The target is a Regulator of ribonuclease activity B domain-containing protein from Pseudomonadota: MIIDEKSTSDVLKQYQELGFDLTKPMIIEFFIGGSQKNLQSIESQLISYRQDFQISIEQDEFGEMWTCYCSVNIVPSLENILAIETTLFGIAQKNDCNYEGFGSYGN

The starting design is a 70-residue minibinder: GYRLEFREDGSIVARADSEEDARAAAREARAEARRRALEEGREYRSVFYVLIYPDGDSYIVEVIPYPARQ

Co-folded model of the target and the binder:
């Protein structure tokens, strides 16, 4: 329930080993899980935090759980990613949501 | 198309035929990983790292579960 800096660093290292240039912007998707109502209630706070987020709230195929996808084009340094993870974890925790990590399609 | 493969370490992988299929695979894999975490009572362990990268004419999808912390 804290951001695991080593896990985040390991993922970025894997991106680098796959040949992605981490000095250039990449589309990174951040995931927040929760109920539809709770995710809708934090959407304005997410946009206020980063106006460059693209937000999509979608229902899981298999159930009542929903996911909020926060996408941004950003240079994926460890510092930049951790800052976003830390902020999203805080917003999620205060609003009965769960920060669920991040992913990318590369560049 | 794509087919999910479940590894013993809890990661879920797929080879997808297109970017659209890769996105669908990642979404399905994340949903399944979340479902498994909830069944195991891990209220702090539904964090996942998703890697999607091209490989020839296909895409490789890896959904890596966040390690549990005590």
């Amino acid at each position: 329930m804290i951001i695991d800096e080593k896990s985040t660093s390991d993922v970025l290292k894997q991106y680098q080993e796959l040949g992605f240039d981490l000095t250039k912007p990449m589309i990174i998707e951040f995931f927040i899980g929760g109920s539809q109502k709770n995710l809708q209630s934090i959407e304005s706070q997410l946009i206020s935090y980063r106006q460059d987020f693209q937000i999509s709230i979608e229902q899981d195929e298999f159930g009542e759980m929903w996911t909020c996808y926060c996408s941004v084009n950003i240079v994926p340094s460890l510092e930049n990613i951790l800052a976003i993870e830390t902020t999203l974890f805080g917003i999620a925790q205060k609003n009965d949501c769960n920060y669920e990590g991040f992913g990318s399609y590369g560049n | 198309g794509y087919r999910l493969e479940f590894r013993e370490d809890g990661s879920i992988v797929a080879r997808a035929d297109s970017e659209e299929d890769a996105r669908a695979a990642a979404r399905e894999a994340r949903a399944e990983a979340r479902r498994r975490a909830l069944e195991e009572g891990r209220e702090y362990r539904s964090v996942f790292y998703v890697l999607i990268y091209p490989d020839g004419d296909s895409y490789i999808v890896e959904v890596i579960p966040y390690p549990a912390r005590q």

The site centres on a target strand running from N98 to S104, which pairs with binder strand 3 through backbone hydrogen bonds. On one side, binder helix 1 meets target F31, Y105 and the acidic residues E58, D60 and E100. On the other, side chains from strand 3 lie against a helical surface formed by target S7, V11, Q14, Y15 and L18. Every structure and every statement about binding here comes from prediction, not measurement. Each mutant is built on and compared with the working design, the best sequence up to that point.

## E43L

The loop replacement E43L scores above the starting design. The glutamate has no persistent partner, whereas leucine lightly brushes target M65, N98 and E100, and binder R34 gains a hydrogen bond to the backbone of target W66. The benefit may come from removing a negative charge near an acidic surface. E43L is carried forward.

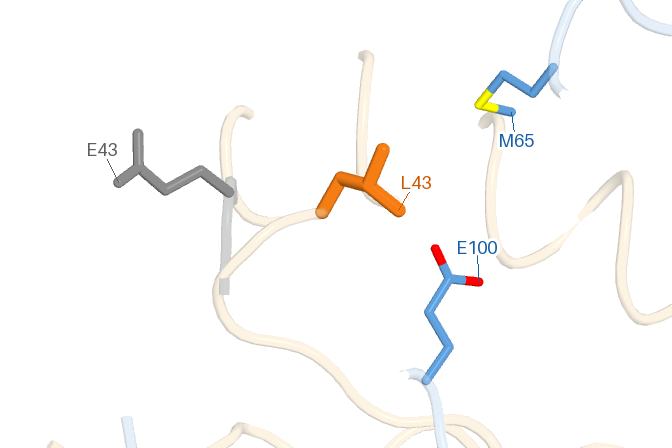
E43L beside target M65 and E100, with the old binder superposed on the new pose, the old side chain gray, the new one orange and target residues blue. These views use one predicted model apiece and draw its polar contacts as dashes; a bond that most other predictions lack is treated as absent in the text.

## R34N

R34N, in helix 1, is far less likely to bind, by the model, and is discarded. Arginine forms salt bridges with target D60 and E100, rests against M65, and hydrogen-bonds to T67 and the W66 backbone. With asparagine, the binder cannot be placed reliably. A short, neutral amide presumably lacks the reach and charge to hold this network together.

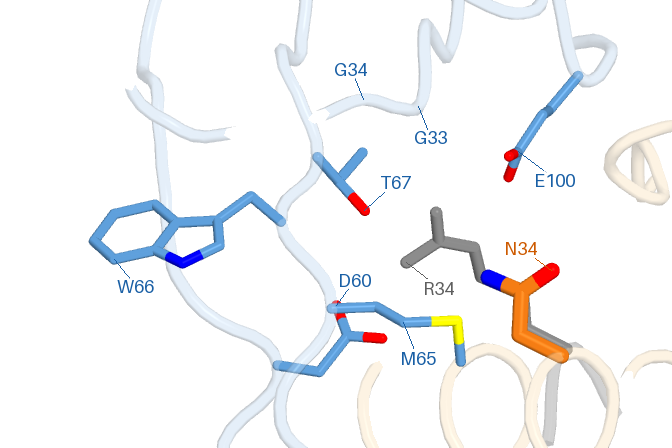
R34N laid onto the earlier pose, with target D60, M65, W66, T67 and E100.

## I52F/Y53F/R69E

The calculation strongly disfavors I52F/Y53F/R69E, and none of the three is kept. In a shifted pose, binder residue 52 trades its backbone pairing with target S104 and its contact with Y105 for contacts with Q14 and L18. Binder F53 only grazes target F20, where tyrosine lay against both L18 and F20, and loop residue 69 loses a backbone bond to target I2. This mutant alone cannot apportion the loss.

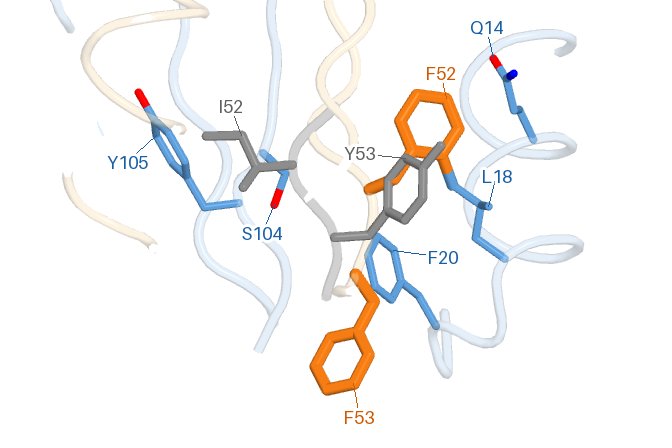
I52F and Y53F among target Q14, L18, F20, S104 and Y105.

## E19H

In helix 1, E19H is expected to enhance affinity. Glutamate makes no lasting contact here, but histidine hydrogen-bonds to the backbone of target Y105. The new bond plausibly secures the edge of the interface, and shedding another negative charge may help. E19H joins E43L in the working design.

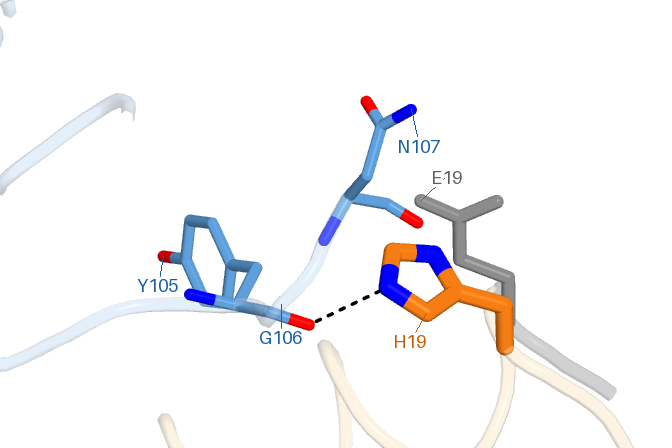
E19H next to target Y105, G106 and N107.

## V50I

V50I, in strand 3, scores far below the working design. Both residues touch target F31 and make backbone bonds to Y15, F102 and S104. Elsewhere, binder R27 loses its hydrogen bond to target Y105, and binder R34 and F48 lose their packing against target E100. The added carbon may not fit at this central position without disturbing its surroundings, and valine stays.

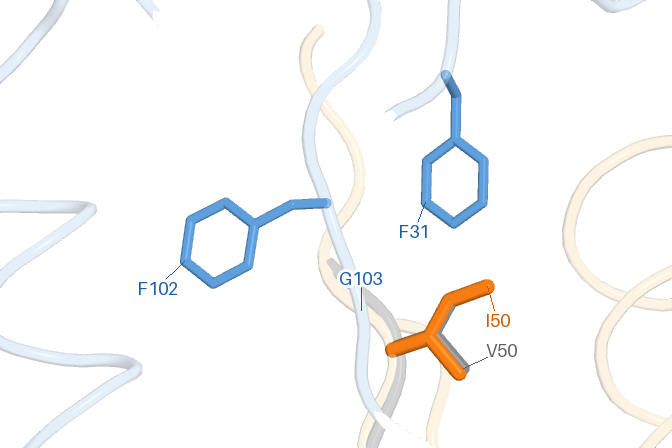
V50I with target F31, F102 and G103.

## Y49P/V50P/Y66P

The model makes Y49P/V50P/Y66P much less likely to bind, and it is dropped. Originally, binder Y49 contacts target S7, V11 and F102, binder V50 pairs with the target strand, and binder Y66 meets target D4 and S7. The mutant has no dependable pose. Proline lacks an amide hydrogen and suits strands poorly, so the replacements together probably disrupt the sheet.

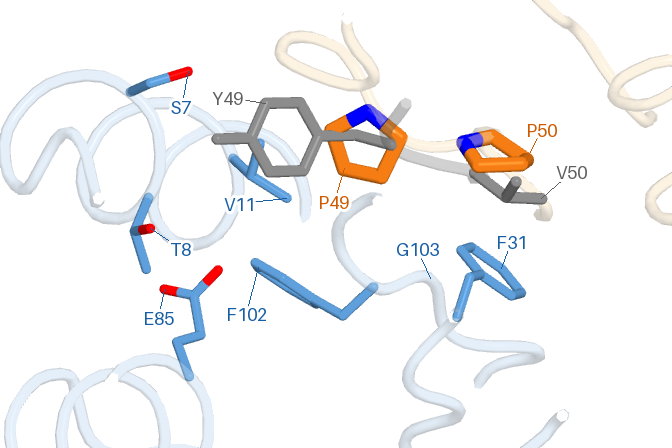
Y49P and V50P with target S7, V11, F31 and F102.

## L51I

L51I, in strand 3, scores about level with the working design. Leucine lies against target Y15, and isoleucine keeps that contact while adding Q14. This helical surface appears to accept either aliphatic shape, and the working design is unchanged.

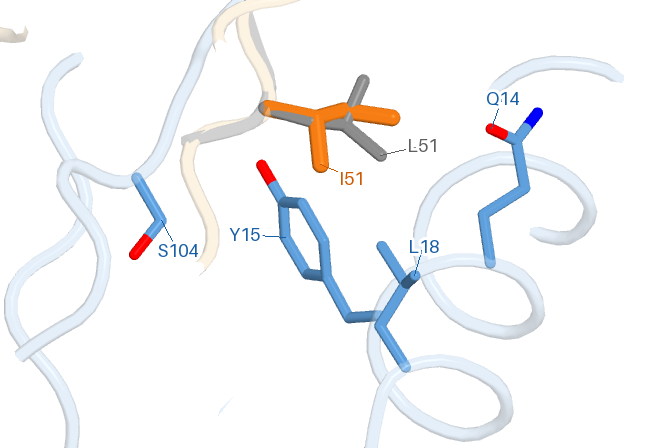
L51I near target Q14, Y15, L18 and S104.

## Y53G

Y53G underperforms severely in silico and is not adopted. The tyrosine covers target L18 and F20, whereas glycine has no stable contact. The pose moves, and binder R27 loses its bonds to target E29 and Y105. The ring probably anchors this end of strand 3 on a hydrophobic patch, and glycine may also loosen the strand.

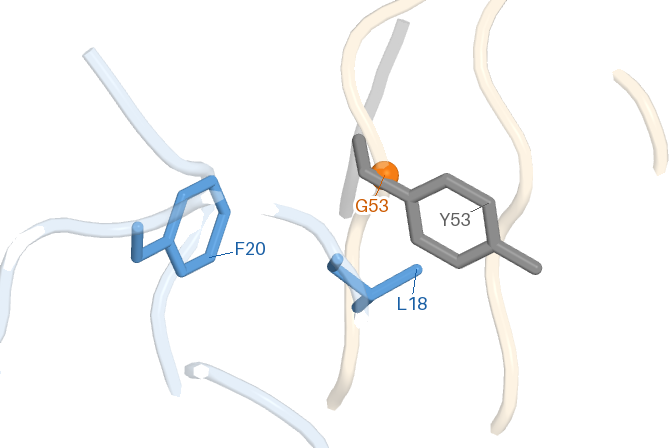
Y53G opposite target L18 and F20.

## V47Q

Earlier in strand 3, V47Q is expected to reduce affinity. Glutamine preserves the contacts of valine with target Y99, E100 and G101, and adds a hydrogen bond to the Y99 backbone. These contacts do not explain the decline. Valine is retained.

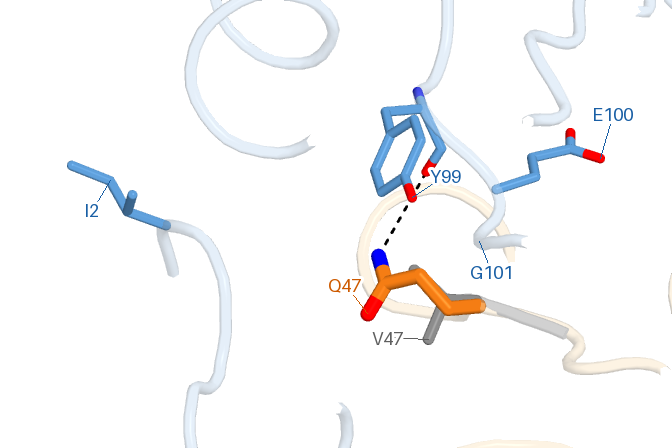
V47Q with target I2, Y99, E100 and G101.

## R27Y/S46I/Y66G

R27Y/S46I/Y66G scores far below the working design and is set aside. Tyrosine at binder position 27 still touches target E29, Y69 and Y105, but a hydrogen bond to E29 replaces the salt bridges to E29 and E58. Binder residue 46 remains peripheral, while G66, in strand 4, gives up target D4 and S7. Lost charge pairing and lost aromatic contact are both plausible causes, but neither is isolated.

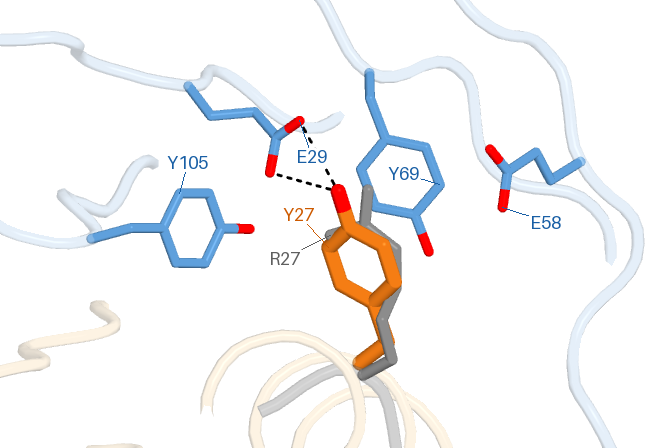
R27Y among target E29, E58, Y69 and Y105.

## V50Q

V50Q is disfavored by the calculation and is not kept. Glutamine maintains the strand pairing and the contact with target F31, and adds hydrogen bonds to target E29 and the S104 backbone. However, binder R27 loses target E29, Y69 and Y105, with binder R23 taking over the E29 salt bridge. As with isoleucine, a larger residue seems to unsettle R27, although the new bonds may partly compensate.

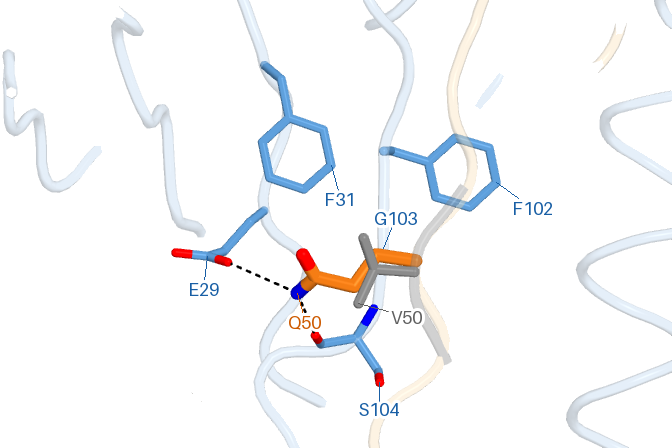
V50Q with target E29, F31, G103 and S104.

## F48Y

A large reduction in affinity is expected from F48Y, in strand 3. The backbone bond to target E100 survives, but packing against that residue does not. Binder R30 also loses target T67, and binder R27 its hydrogen bond to target Y105. The added hydroxyl may disturb the seating of helix 1, and phenylalanine stays.

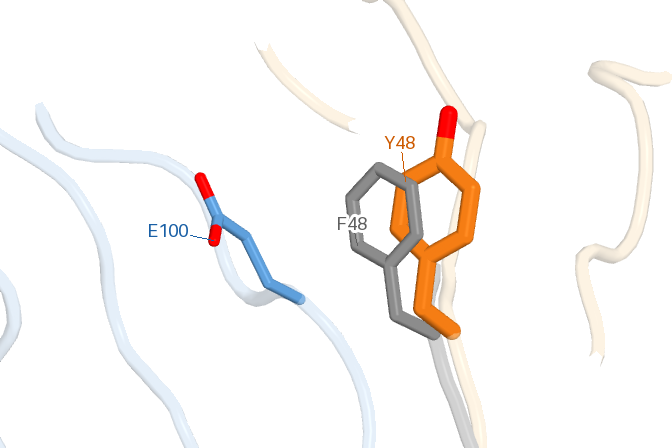
F48Y beside target E100.

## I52H

By the model, I52H is much less likely to bind, so it is dropped. Isoleucine pairs with the backbone of target S104 and rests against Y105, whereas histidine holds no consistent contact. The binder shifts, and its H19 and R27 lose their hydrogen bonds to target Y105. Together with the earlier phenylalanine mutant, this suggests that rings fit poorly here.

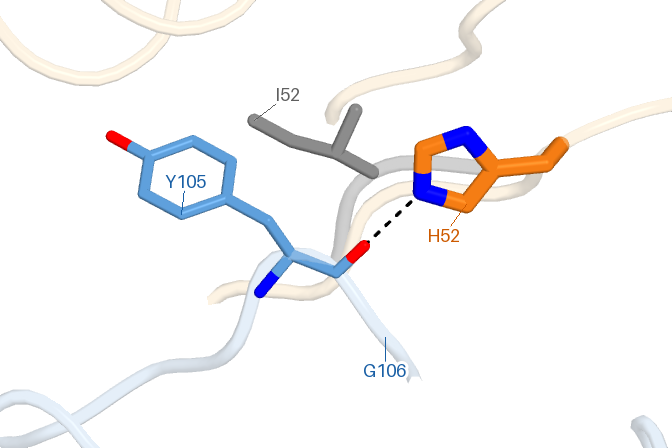
I52H near target Y105 and G106, with the old binder superposed on the new pose.

## Y49F

Y49F underperforms in silico by a wide margin. Phenylalanine still lies against target V11 and F102, but loses both the hydrogen bond and the packing that tyrosine makes with target S7. Since only the hydroxyl is removed, this polar attachment appears important. Tyrosine remains in the working design.

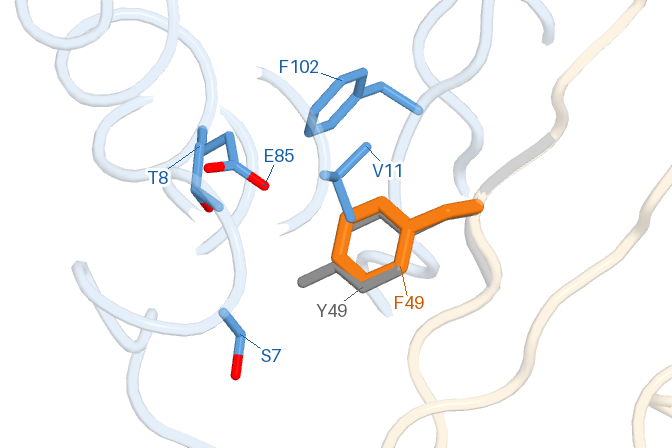
Y49F with target S7, T8, V11, E85 and F102.

## L38R/L51I/I52V

L38R/L51I/I52V is favored by the calculation, and all three replacements are carried forward. In helix 1, R38 contacts target M65 as leucine did. Binder I51 adds target Q14, binder V52 preserves the interactions with target S104 and Y105, and binder A26 now reaches Y105 too. L51I was neutral alone, which points to the other replacements or the combination. Extra positive charge may suit the acidic surface, and the smaller valine may let helix 1 settle closer.

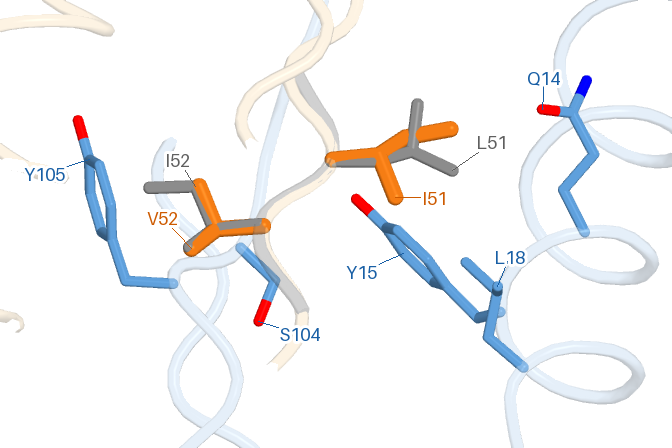
L51I and I52V with target Q14, Y15, L18, S104 and Y105.

## V47R

V47R leaves predicted affinity essentially unchanged and is not adopted. Arginine keeps the contacts of valine with target E100 and G101, adds Y99, and hydrogen-bonds to the backbone of target I2. Because arginine is tolerated, size or polarity alone cannot account for the earlier glutamine result.

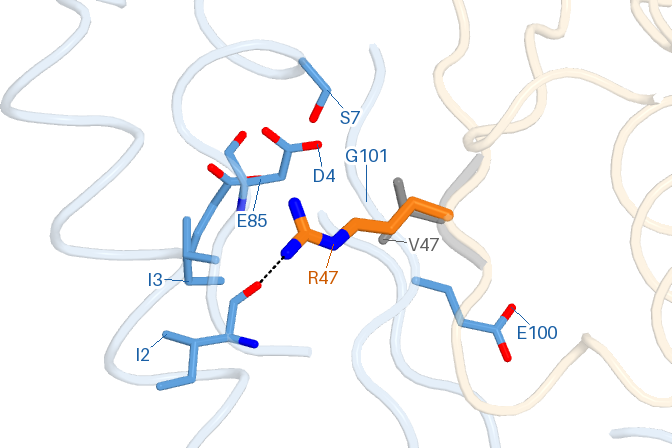
V47R with target I2, D4, E85, E100 and G101.

## R69E

On its own, R69E is neither favored nor disfavored by the calculation, and arginine stays. This loop residue only skims target I2, and glutamate has no regular partner, while binder Y66 regains contact with target D4. The result suggests that the earlier loss with I52F/Y53F/R69E arose in strand 3, although the working design has since changed.

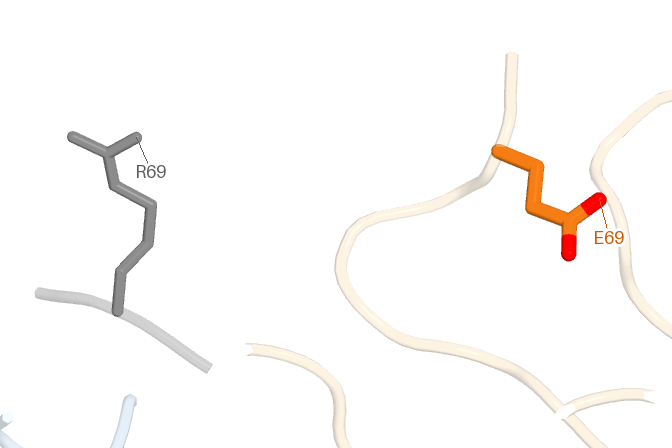
R69E, with the old binder superposed on the new pose and no target residue near enough to draw.

## The final design and the preferences of the site

The best design overall is E19H/L38R/E43L/L51I/I52V, which scores far above the start and has a confidently predicted interface.

Its sequence is: GYRLEFREDGSIVARADSHEDARAAAREARAEARRRAREEGRLYRSVFYVIVYPDGDSYIVEVIPYPARQ

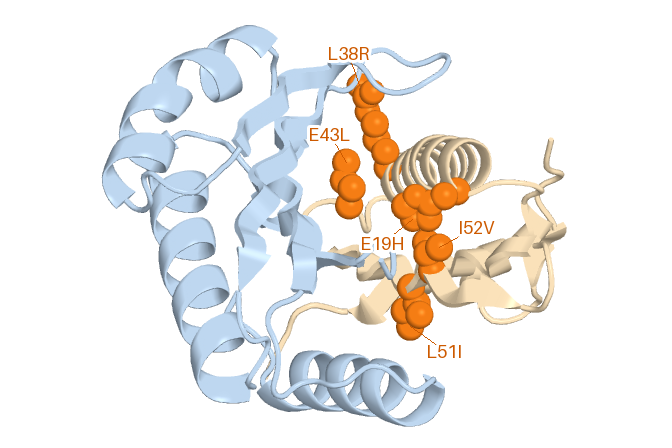
The final complex, with the target pale blue, the binder pale orange and side chains that differ from the start as orange spheres.

The predictions favor a binder strand whose residues 48, 50 and 52 pair with the backbone of target E100, F102 and S104. Along that strand they prefer phenylalanine at 48, tyrosine with its hydroxyl at 49, valine at 50, a small branched aliphatic residue at 52, and tyrosine at 53 over target L18 and F20. Position 51 accepts leucine or isoleucine, and position 47 valine or arginine, though glutamine is disfavored there.

On helix 1, the model favors arginine facing the target's acidic residues, most clearly at 34 and probably at 27 and 30. It also prefers histidine at 19 and leucine at loop position 43 to the original glutamates. The changes to avoid, by these predictions, are prolines in the strands, larger side chains at 48 or 50, rings at 52, and trimming the side chains at 34, 49 or 53.